# Mutations in an antibody Fv modelled against a mycobacterial porin

The target is a porin from Mycobacterium.

Target sequence: MKMIGRAAIWAAAVTVGLAATSGVRASAEDYLYVHTESARTRCSIGTHDVLCVSQTLELPVGFGNNAAEVDDTGKLQYLGVGMVGDPDRDIVLHYGQTYHLQGWTVLPTDHGTRFTNDRTGHGMFVSVHGIYSF

Starting Fv, with heavy and light chains each numbered sequentially: VH: EVQLVQSGAEVKKPGSSVKVSCKASGGIFSDYAFSWVRQAPGQGLEWMGGYNLVLDTANYAQKFQGRVTITADESTSTAYMELSSLRSEDTAVYYCARHDYVDSGGHFRLLNLLQYWGQGTLVTVSS VL: DIQMTQSPSSLSASVGDRVTITCRASQSIDDKLNWYQQKPGKAPKLLIYDASKLQSGVPSRFSGSGSGTDFTLTISSLQPEDFATYYCQQIYSKSFTFGQGTKLEIK

Structure prediction before any mutation:
């Protein structure tokens, strides 16, 4: 997989929009980026969706698909995406630690990572052996 | 502004190979995927395969697996399709088409739709 | 491969008519279906993607519907420039497939 030189698109906008939380926020501030300790799985975490890409994940459908996305209703879909996050600036997910990111509870383990939306209870489990939503 | 310009028509003998080029302009070449679609005279469209430059992966329709190779040259912004062991049934117009990636909600996503097409290249296979 | 069957193979209609063209998949493809228009001597043009979403620049008289296995392209008021062949395409599997086409002739 080629790394896309589109890191500027993923760069967090300056949070000048923090003062403008009154109406207009840059969409780039809606996502946090994480990867597992192995860096085999990289994810973007938004308030309404989680998208993960993995070098070793075989997806069941779609030309060019490399990612799985779940929304806050538990709807799972597969997409083709470019590079997710920045290897040098992502939050690293350490096994056995529970993270609370963007309204999701994230539990990385040695057999997969579970993302659960705190509001809805829906989410997905991502491992090298497969993906399911709940 | 987006243009896909294909190489000219070719006449080939059975058993030979053909390599059709598709020069792309407009945007960053390595940010796209390309499909190849052919159309025999008076017939419908047939997807042959594609190459995703972002992921560096190819997929081929089963019918063409083993006979088709789809490649790209970033230095010339040109996609290629090579079809070997040609038969008279391979007489067709061959189109290249571009898949775009778009920035959608902070994700750089592949669109699995064929919006931009080359002009087509007629390949005639005859004895 | 997923087989896509269009109906009818051809039809004739008058300017102003409502025209429907159907496409059936051999298995469920969710909403992963595109529609294209092709005029003689030209490359295909995308009309509808993901079953029902109108591509930018395509007139609103074109619409798409369906999910699963049965899909419909509708032209609400046929215009002279709509003479063309129409193709559906599934984008559900790793190997895309097109329907065989529907030739629309304007009376």
């Amino acid at each position: 997989m080629k790394m896309i030189g589109r890191a500027a698109i993923w760069a967090a906008a300056v949070t000048v929009g923090l003062a403008a939380t009154s109406g207009v926020r840059a969409s780039a501030e809606d996502y946090l980026y994480v990867h597992t300790e192995s860096a085999r799985t990289r994810c973007s975490i938004g308030t309404h969706d989680v998208l993960c890409v993995s070098q070793t994940l075989e997806l069941p459908v779609g030309f060019g698909n490399n990612a799985a996305e779940v929304d806050d209703t538990g709807k799972l879909q597969y997409l083709g995406v470019g590079m997710v996050g920045d290897p040098d600036r992502d939050i690293v997910l350490h096994y056995g630690q529970t993270y609370h990111l963007q309204g999701w509870t994230v539990l990385p383990t040695d057999h997969g990572t579970r993302f659960t939306n705190d509001r809805t209870g829906h989410g997905m489990f991502v491992s090298v052996h497969g993906i399911y939503s709940f | 502004e987006v243009q896909l310009v294909q190489s000219g028509a070719e006449v080939k003998k059975p058993g030979s190979s053909v390599k059709v080029s598709c020069k792309a302009s407009g945007g960053i070449f390595s940010d796209y995927a390309f499909s190849w679609v052919r159309q025999a005279p008076g017939q419908g469209l047939e997807w042959m395969g594609g190459y995703n430059l972002v992921l560096d992966t190819a997929n081929y329709a089963q019918k063409f697996q083993g006979r088709v190779t789809i490649t790209a040259d970033e230095s010339t912004s040109t996609a290629y399709m090579e079809l070997s062991s040609l038969r008279s049934e391979d007489t067709a117009v061959y189109y290249c088409a571009r898949h775009d990636y778009v920035d959608s909600g902070g994700h750089f996503r592949l669109l699995n739709l064929l919006q931009y097409w080359g002009q087509g290249t007629l390949v005639t296979v005859s004895s | 491969d997923i087989q896509m069957t269009q109906s009818p193979s051809s039809l004739s209609a008058s300017v102003g008519d409502r025209v429907t063209i159907t496409c059936r998949a051999s298995q469920s493809i969710d909403d992963k279906l595109n529609w294209y228009q092709q005029k003689p001597g030209k490359a295909p043009k995308l009309l509808i993607y993901d079953a029902s979403k109108l591509q930018s620049g395509v007139p609103s008289r074109f619409s798409g519907s369906g999910s699963g296995t049965d899909f419909t392209l509708t032209i609400s008021s046929l215009q002279p420039e709509d003479f063309a062949t129409y193709y559906c395409q599934q984008i559900y599997s790793k190997s895309f497939t097109f329907g065989q086409g529907t030739k629309l002739e304007i009376k």

All structures and binding outcomes here are computed predictions, not measurements.

## Heavy phenylalanine 108 to asparagine and arginine 109 to valine

If these two mutations are made in the starting Fv, predicted binding goes down, so that Fv remains the parent. In its CDR-H3, heavy Phe108 lies against target Arg6 and shares a backbone hydrogen bond with target Gly82. Heavy Arg109 forms a salt bridge with target Glu69 and touches target Leu79. The mutant cannot be placed reliably, leaving the fate of these contacts unknown.

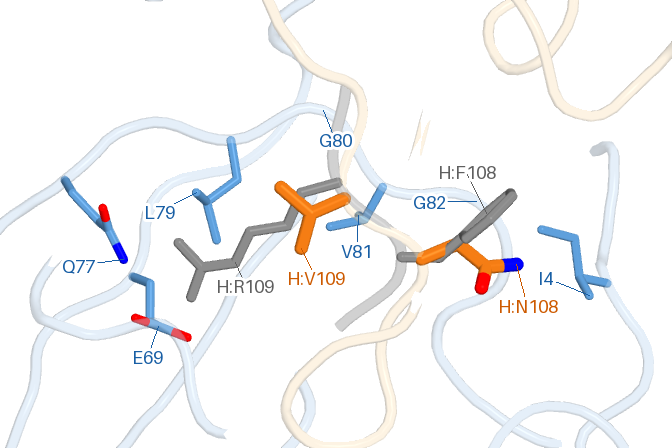
Heavy phenylalanine 108 to asparagine and arginine 109 to valine, old side chains gray and new orange, with target Glu69, Leu79 and Gly82 in blue. In every panel, a dashed line is a polar contact in that particular model; the discussion ignores those that don't recur across predictions.

## Heavy histidine 107 to tyrosine and glutamine 115 to glutamate; light aspartate 31 to asparagine

What these mutations do is greatly boost predicted binding, and the mutant becomes the parent. Heavy His107 contacts target Tyr31 and Leu51 and hydrogen-bonds to target Ser44. The tyrosine keeps Leu51, reaches target Val81 and Met83, and hydrogen-bonds to target Glu69. Its larger, hydroxyl-tipped ring plausibly suits a hydrophobic patch bordered by an acid.

As the Fv shifts, heavy Arg109 loses its salt bridge and heavy Phe108 gains target Val84. A backbone hydrogen bond from heavy Gly106 to target Tyr33 replaces one from heavy Gly105 to target Tyr31. Heavy 115 and light 31 make no lasting contact before or after, so the tyrosine is the likeliest contributor, although it is not tested alone.

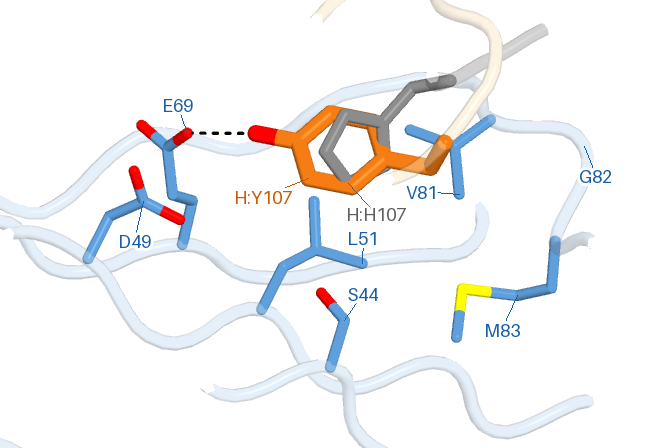
Heavy histidine 107 to tyrosine, with target Ser44, Leu51, Glu69, Val81 and Met83.

## Heavy leucine 55 to aspartate and phenylalanine 108 to asparagine

This mutant is predicted to bind worse than the parent and is set aside. Heavy Leu55 in CDR-H2 rests on target Gly64 and Asn66, whereas the aspartate finds no steady partner. Heavy Asn108 keeps the backbone bond to target Gly82 but gives up target Val84. In the shifted pose, a new hydrogen bond from heavy Asn52 to the target Gly64 backbone apparently fails to offset the lost packing.

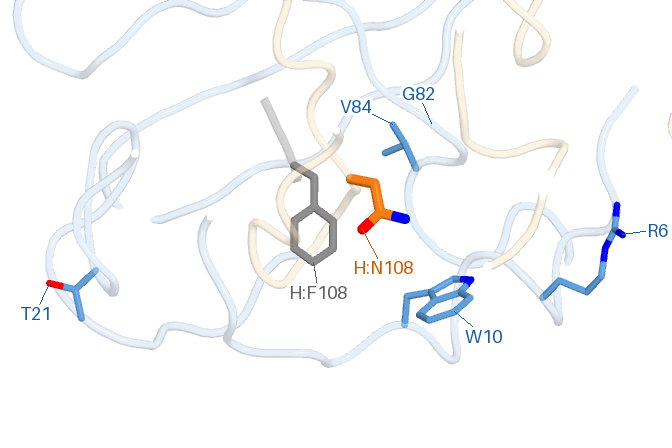
Heavy phenylalanine 108 to asparagine, with target Arg6, Gly82 and Val84.

## Heavy glycine 50 to isoleucine and valine 54 to glutamate; light serine 93 to threonine

The predicted effect on binding is a large impairment, and the parent stays. Heavy Gly50 grazes target Phe63, heavy Val54 target Lys2, and light Ser93 target Gly62 and Phe63. Added bulk may crowd Phe63, but the mutant has no dependable pose in which to check this.

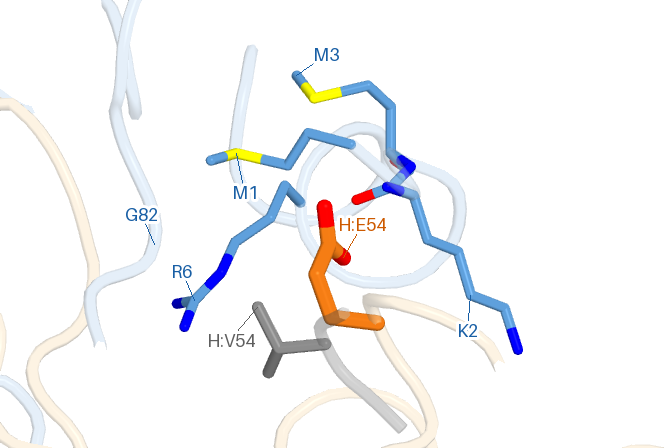
Heavy valine 54 to glutamate, overlaid on the parent's pose, with target Lys2, Arg6 and Gly82.

## Heavy serine 30 to glutamine, alanine 33 to aspartate and asparagine 52 to tryptophan

The net result is much poorer predicted binding, so none is kept. In the parent, heavy Ala33 in CDR-H1 sits against target Phe63, heavy Asn52 brushes target Gly64, and heavy Ser30 has no stable contact. A charge beside the phenyl ring or a bulky indole beside its loop could be responsible, though the mutant's placement is uncertain.

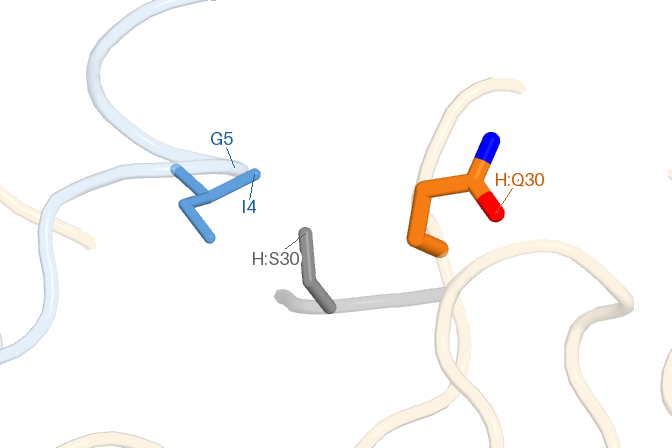
Heavy serine 30 to glutamine, overlaid on the parent's pose, with target Ile4 and Gly5.

## Heavy isoleucine 28 to leucine, aspartate 31 to threonine, tyrosine 107 to leucine and leucine 110 to phenylalanine

If these four mutations are made, modelled binding falls, and the parent is retained. Heavy Leu107 still meets target Leu51 and Val81 but cannot hydrogen-bond to target Glu69, a plausible cost. Heavy Phe110 preserves the backbone bond to target Gly80 and adds target Phe63 and Gly64. Heavy 28 and 31 lose faint contacts around target Gly5. The Fv moves, giving target Arg6 new polar partners in heavy Ser30, Leu53 and Glu74 while separating heavy Phe108 from target Val84.

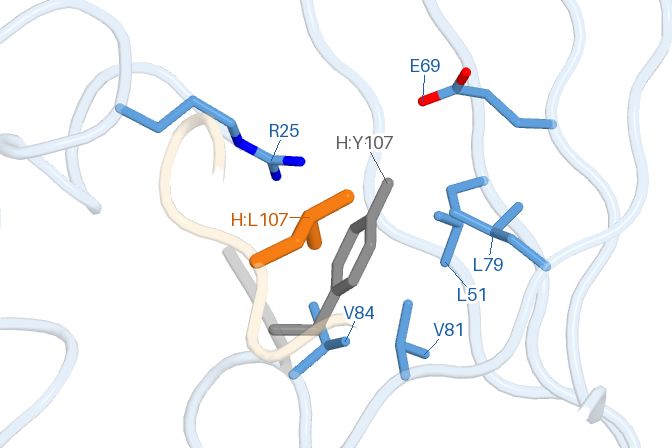
Heavy tyrosine 107 to leucine, with the parent overlaid on the new pose beside target Leu51, Glu69, Val81 and Val84.

## Heavy leucine 53 to isoleucine and valine 102 to asparagine

What this pair does is sharply reduce predicted binding, and it is dropped. Heavy Leu53 and Val102 only skim target Lys2 and Val24, respectively, and neither replacement holds a contact. The pose changes and heavy Tyr101 leaves target Val81, but these modest losses do not explain so large a fall.

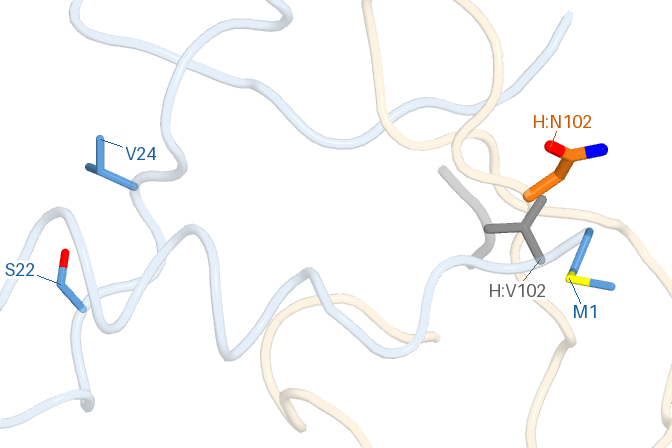
Heavy valine 102 to asparagine, with target Met1, Ser22 and Val24.

## Heavy aspartate 103 to asparagine and phenylalanine 108 to isoleucine

This mutant is expected to bind far worse and is not carried forward. Heavy Ile108 retains the contacts with target Gly82 and Val84, while heavy 103 loses a marginal one with target Val24. Heavy Tyr107 gains target Leu79, and heavy Tyr101 again releases target Val81. The contacts leave the size of the penalty unexplained.

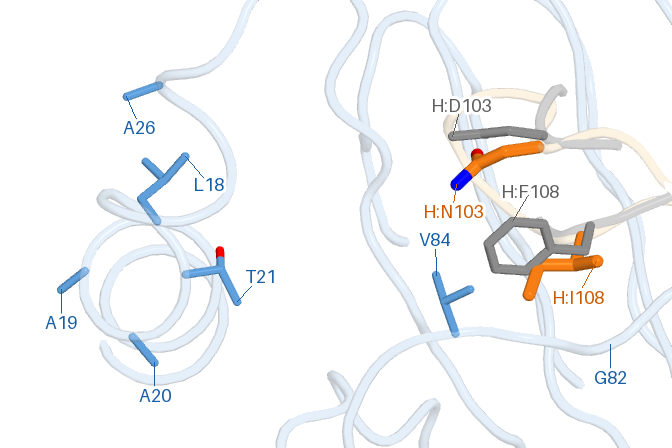
Heavy phenylalanine 108 to isoleucine and aspartate 103 to asparagine, with target Thr21, Gly82 and Val84.

## Heavy serine 30 to alanine, tyrosine 101 to leucine and aspartate 103 to tyrosine

The computed effect on binding is a severe impairment, leaving the parent in place. Of the original residues, only heavy Tyr101 packs appreciably, against target Val81; heavy Asp103 just reaches target Val24. No reliable complex emerges, so the cause cannot be assigned.

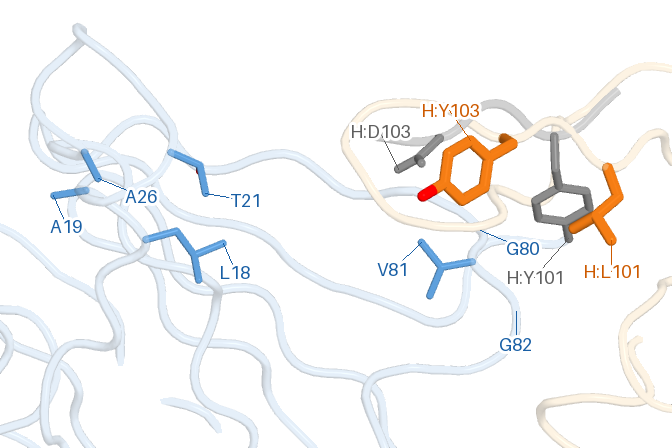
Heavy aspartate 103 to tyrosine and tyrosine 101 to leucine, with target Thr21, Gly80 and Val81.

## Heavy aspartate 103 to isoleucine and glycine 106 to leucine; light phenylalanine 96 to glutamate

Overall, predicted binding is much poorer, and the mutant is discarded. In the parent, heavy Asp103 lies near target Val24, the heavy Gly106 backbone bonds to target Tyr33, and light Phe96 in CDR-L3 presses on target Phe63. The new pose is unresolved, but exchanging an aromatic partner for a charge and restricting a flexible glycine are both plausible costs.

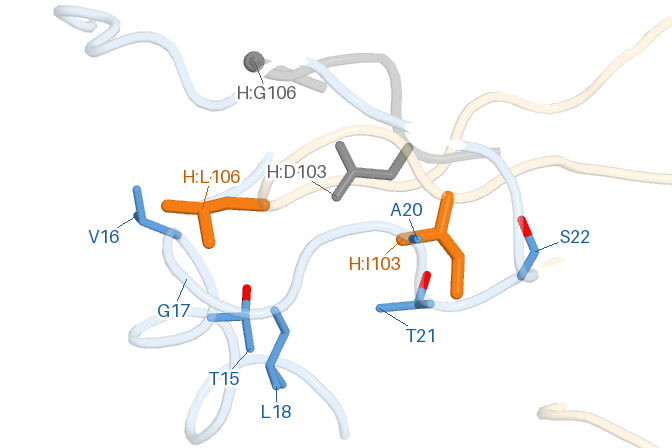
Heavy glycine 106 to leucine and aspartate 103 to isoleucine, overlaid on the parent's pose, with target Val16, Leu18 and Thr21.

## Heavy serine 30 to glycine, leucine 53 to alanine and glycine 106 to aspartate

If these mutations are introduced, predicted binding drops steeply, and the parent stands. Heavy Ser30 and Leu53 offer little direct contact, whereas heavy Gly106 bonds to target Tyr33. This second replacement of the glycine also yields no trustworthy pose, suggesting that the loop has little tolerance for a side chain there, though other mutations accompany both.

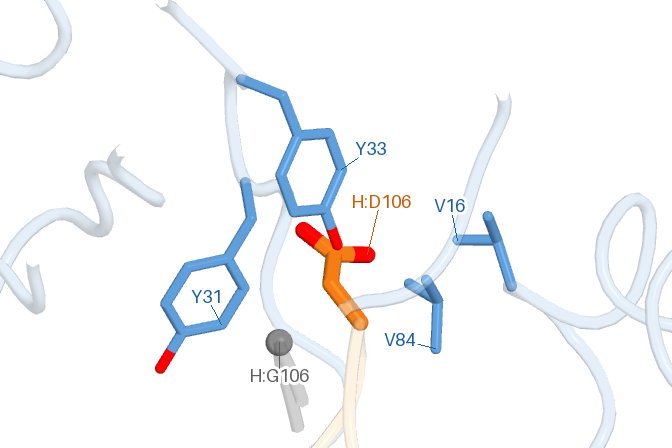
Heavy glycine 106 to aspartate, overlaid on the parent's pose, with target Tyr31, Tyr33 and Val84.

## Heavy asparagine 52 to valine, leucine 55 to aspartate, phenylalanine 108 to asparagine and arginine 109 to valine

What this combination does is raise predicted binding, making it the new parent. Heavy Val52 packs against target Phe63, where the asparagine only brushed target Gly64. Heavy Asp55 hydrogen-bonds to target Asn66, which leucine's side chain cannot do. Heavy Asn108 keeps target Gly82 but loses Val84, and heavy Val109 touches target Leu79 more lightly than arginine did. With the Fv repositioned, heavy Val54 gains target Gly82, heavy Asn112 packs against target Phe63, and heavy Tyr101 leaves target Val81.

Three of these mutations appeared in unfavorable mutants, so their value seems to depend on context. Heavy Val52 may permit a pose that suits them, but it is not isolated.

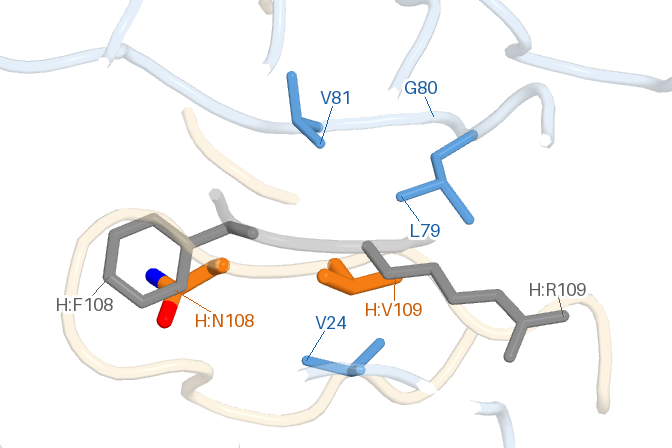
Heavy phenylalanine 108 to asparagine and arginine 109 to valine, with the previous parent overlaid on the new pose beside target Leu79, Gly80 and Val81.

## Heavy valine 109 to serine and leucine 110 to phenylalanine

This mutant is predicted to bind far worse and is not kept. Heavy Ser109 settles against target Val81, and heavy Phe110 adds target Gly64 while holding Gly80. The pose shifts, and heavy Ala33 loses target Phe63. The contacts give no clear cause, although serine may suit the nonpolar surroundings poorly, and both mutants carrying heavy Phe110 fare worse.

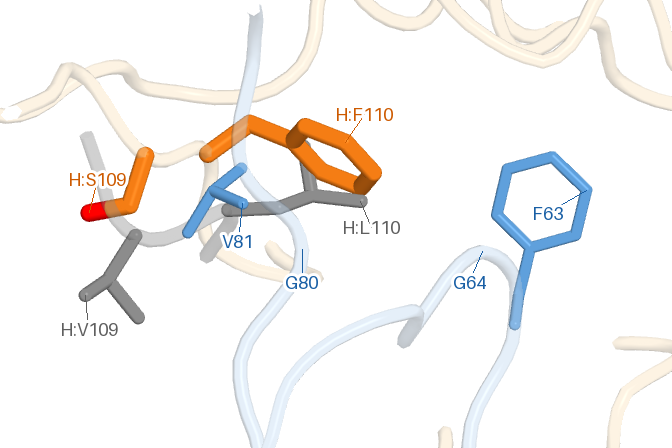
Heavy leucine 110 to phenylalanine and valine 109 to serine, with the parent overlaid on the new pose beside target Phe63, Gly64, Gly80 and Val81.

## Heavy tyrosine 32 to phenylalanine and phenylalanine 34 to valine

The predicted effect on binding is an improvement, and this mutant becomes the parent. Before and after, heavy 32 has no steady contact and heavy 34 only grazes target Phe63. The Fv shifts and heavy Ala33 loses Phe63 here too, so that contact appears dispensable. Direct contacts do not explain the gain, which may reflect a reshaped CDR-H1.

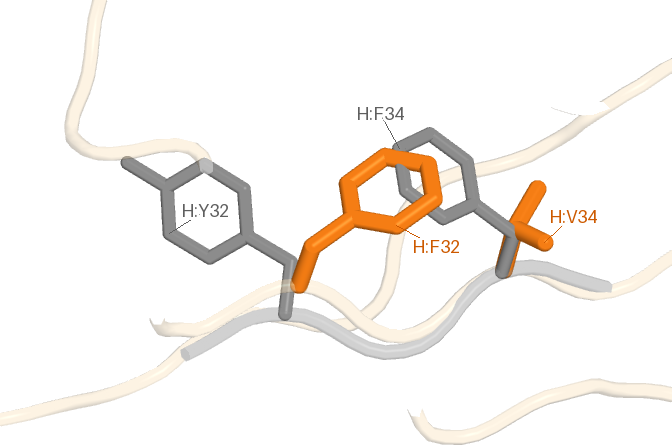
Heavy phenylalanine 34 to valine and tyrosine 32 to phenylalanine, with the previous parent overlaid on the new pose and no target residue near enough to draw.

## Heavy valine 102 to tryptophan; light tyrosine 92 to methionine

The net result is poorer predicted binding, and the parent is unchanged. Heavy 102 trades target Ile9 for Gly5. Light Tyr92 packs against target Val61 and shares a backbone hydrogen bond with target Gly62, whereas methionine scarcely reaches either. In the altered pose, heavy Leu110 gains target Phe63, but heavy Tyr107 loses its bond to target Glu69. The two missing hydrogen bonds may account for the decline.

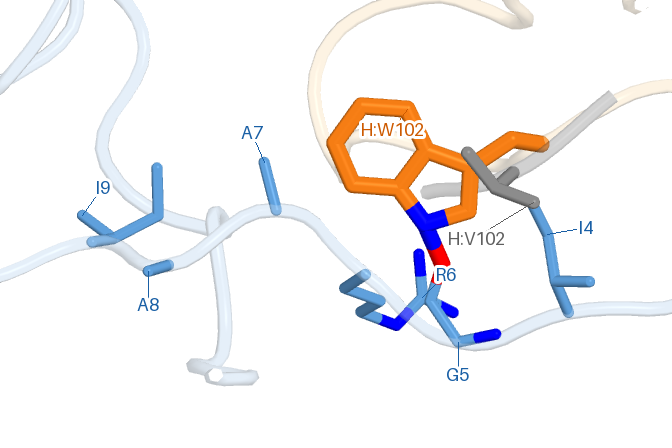
Heavy valine 102 to tryptophan, with target Gly5, Arg6 and Ile9.

## The final design and what the predictions favor

The best design carries heavy Phe32, Val34, Val52, Asp55, Tyr107, Asn108, Val109 and Glu115, plus light Asn31. Its interface is modelled with confidence, and it is predicted to bind far better than the starting Fv.

Final sequence: VH: EVQLVQSGAEVKKPGSSVKVSCKASGGIFSDFAVSWVRQAPGQGLEWMGGYVLVDDTANYAQKFQGRVTITADESTSTAYMELSSLRSEDTAVYYCARHDYVDSGGYNVLLNLLEYWGQGTLVTVSS VL: DIQMTQSPSSLSASVGDRVTITCRASQSIDNKLNWYQQKPGKAPKLLIYDASKLQSGVPSRFSGSGSGTDFTLTISSLQPEDFATYYCQQIYSKSFTFGQGTKLEIK

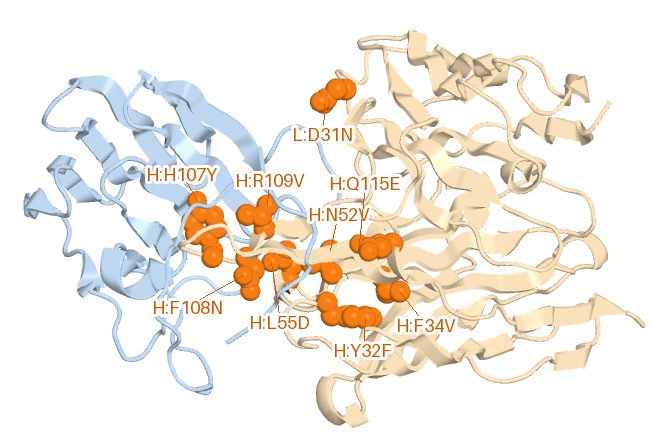
The final complex, target pale blue and Fv pale orange, with side chains that differ from the start as orange spheres.

The predictions favor an uncharged, largely aromatic and aliphatic enclosure for target Phe63, built from heavy Trp47, Val52, Asn59, His99 and Asn112 and light Phe96, with additional packing from light Lys94. Nearby, they favor light Tyr92 on target Val61 and Gly62 and, in this combination, heavy Asp55 bonded to target Asn66.

In CDR-H3, they favor backbone hydrogen bonds from heavy Gly106, Asn108 and Leu110 to target Tyr33, Gly82 and Gly80, respectively. Heavy 107 appears best served by a hydroxyl-bearing ring that covers target Leu51 and Val81 and reaches Glu69. Moderate aliphatic side chains suit heavy 102, 109 and 110.

They argue against acids or added bulk beside the target Phe63 ring at heavy 33, heavy 50 and light 96, against replacing heavy Gly106 or Asp103, and against large aromatics at heavy 52, 102 and 110. Every mutant combines several mutations, so each preference for a single position remains an inference.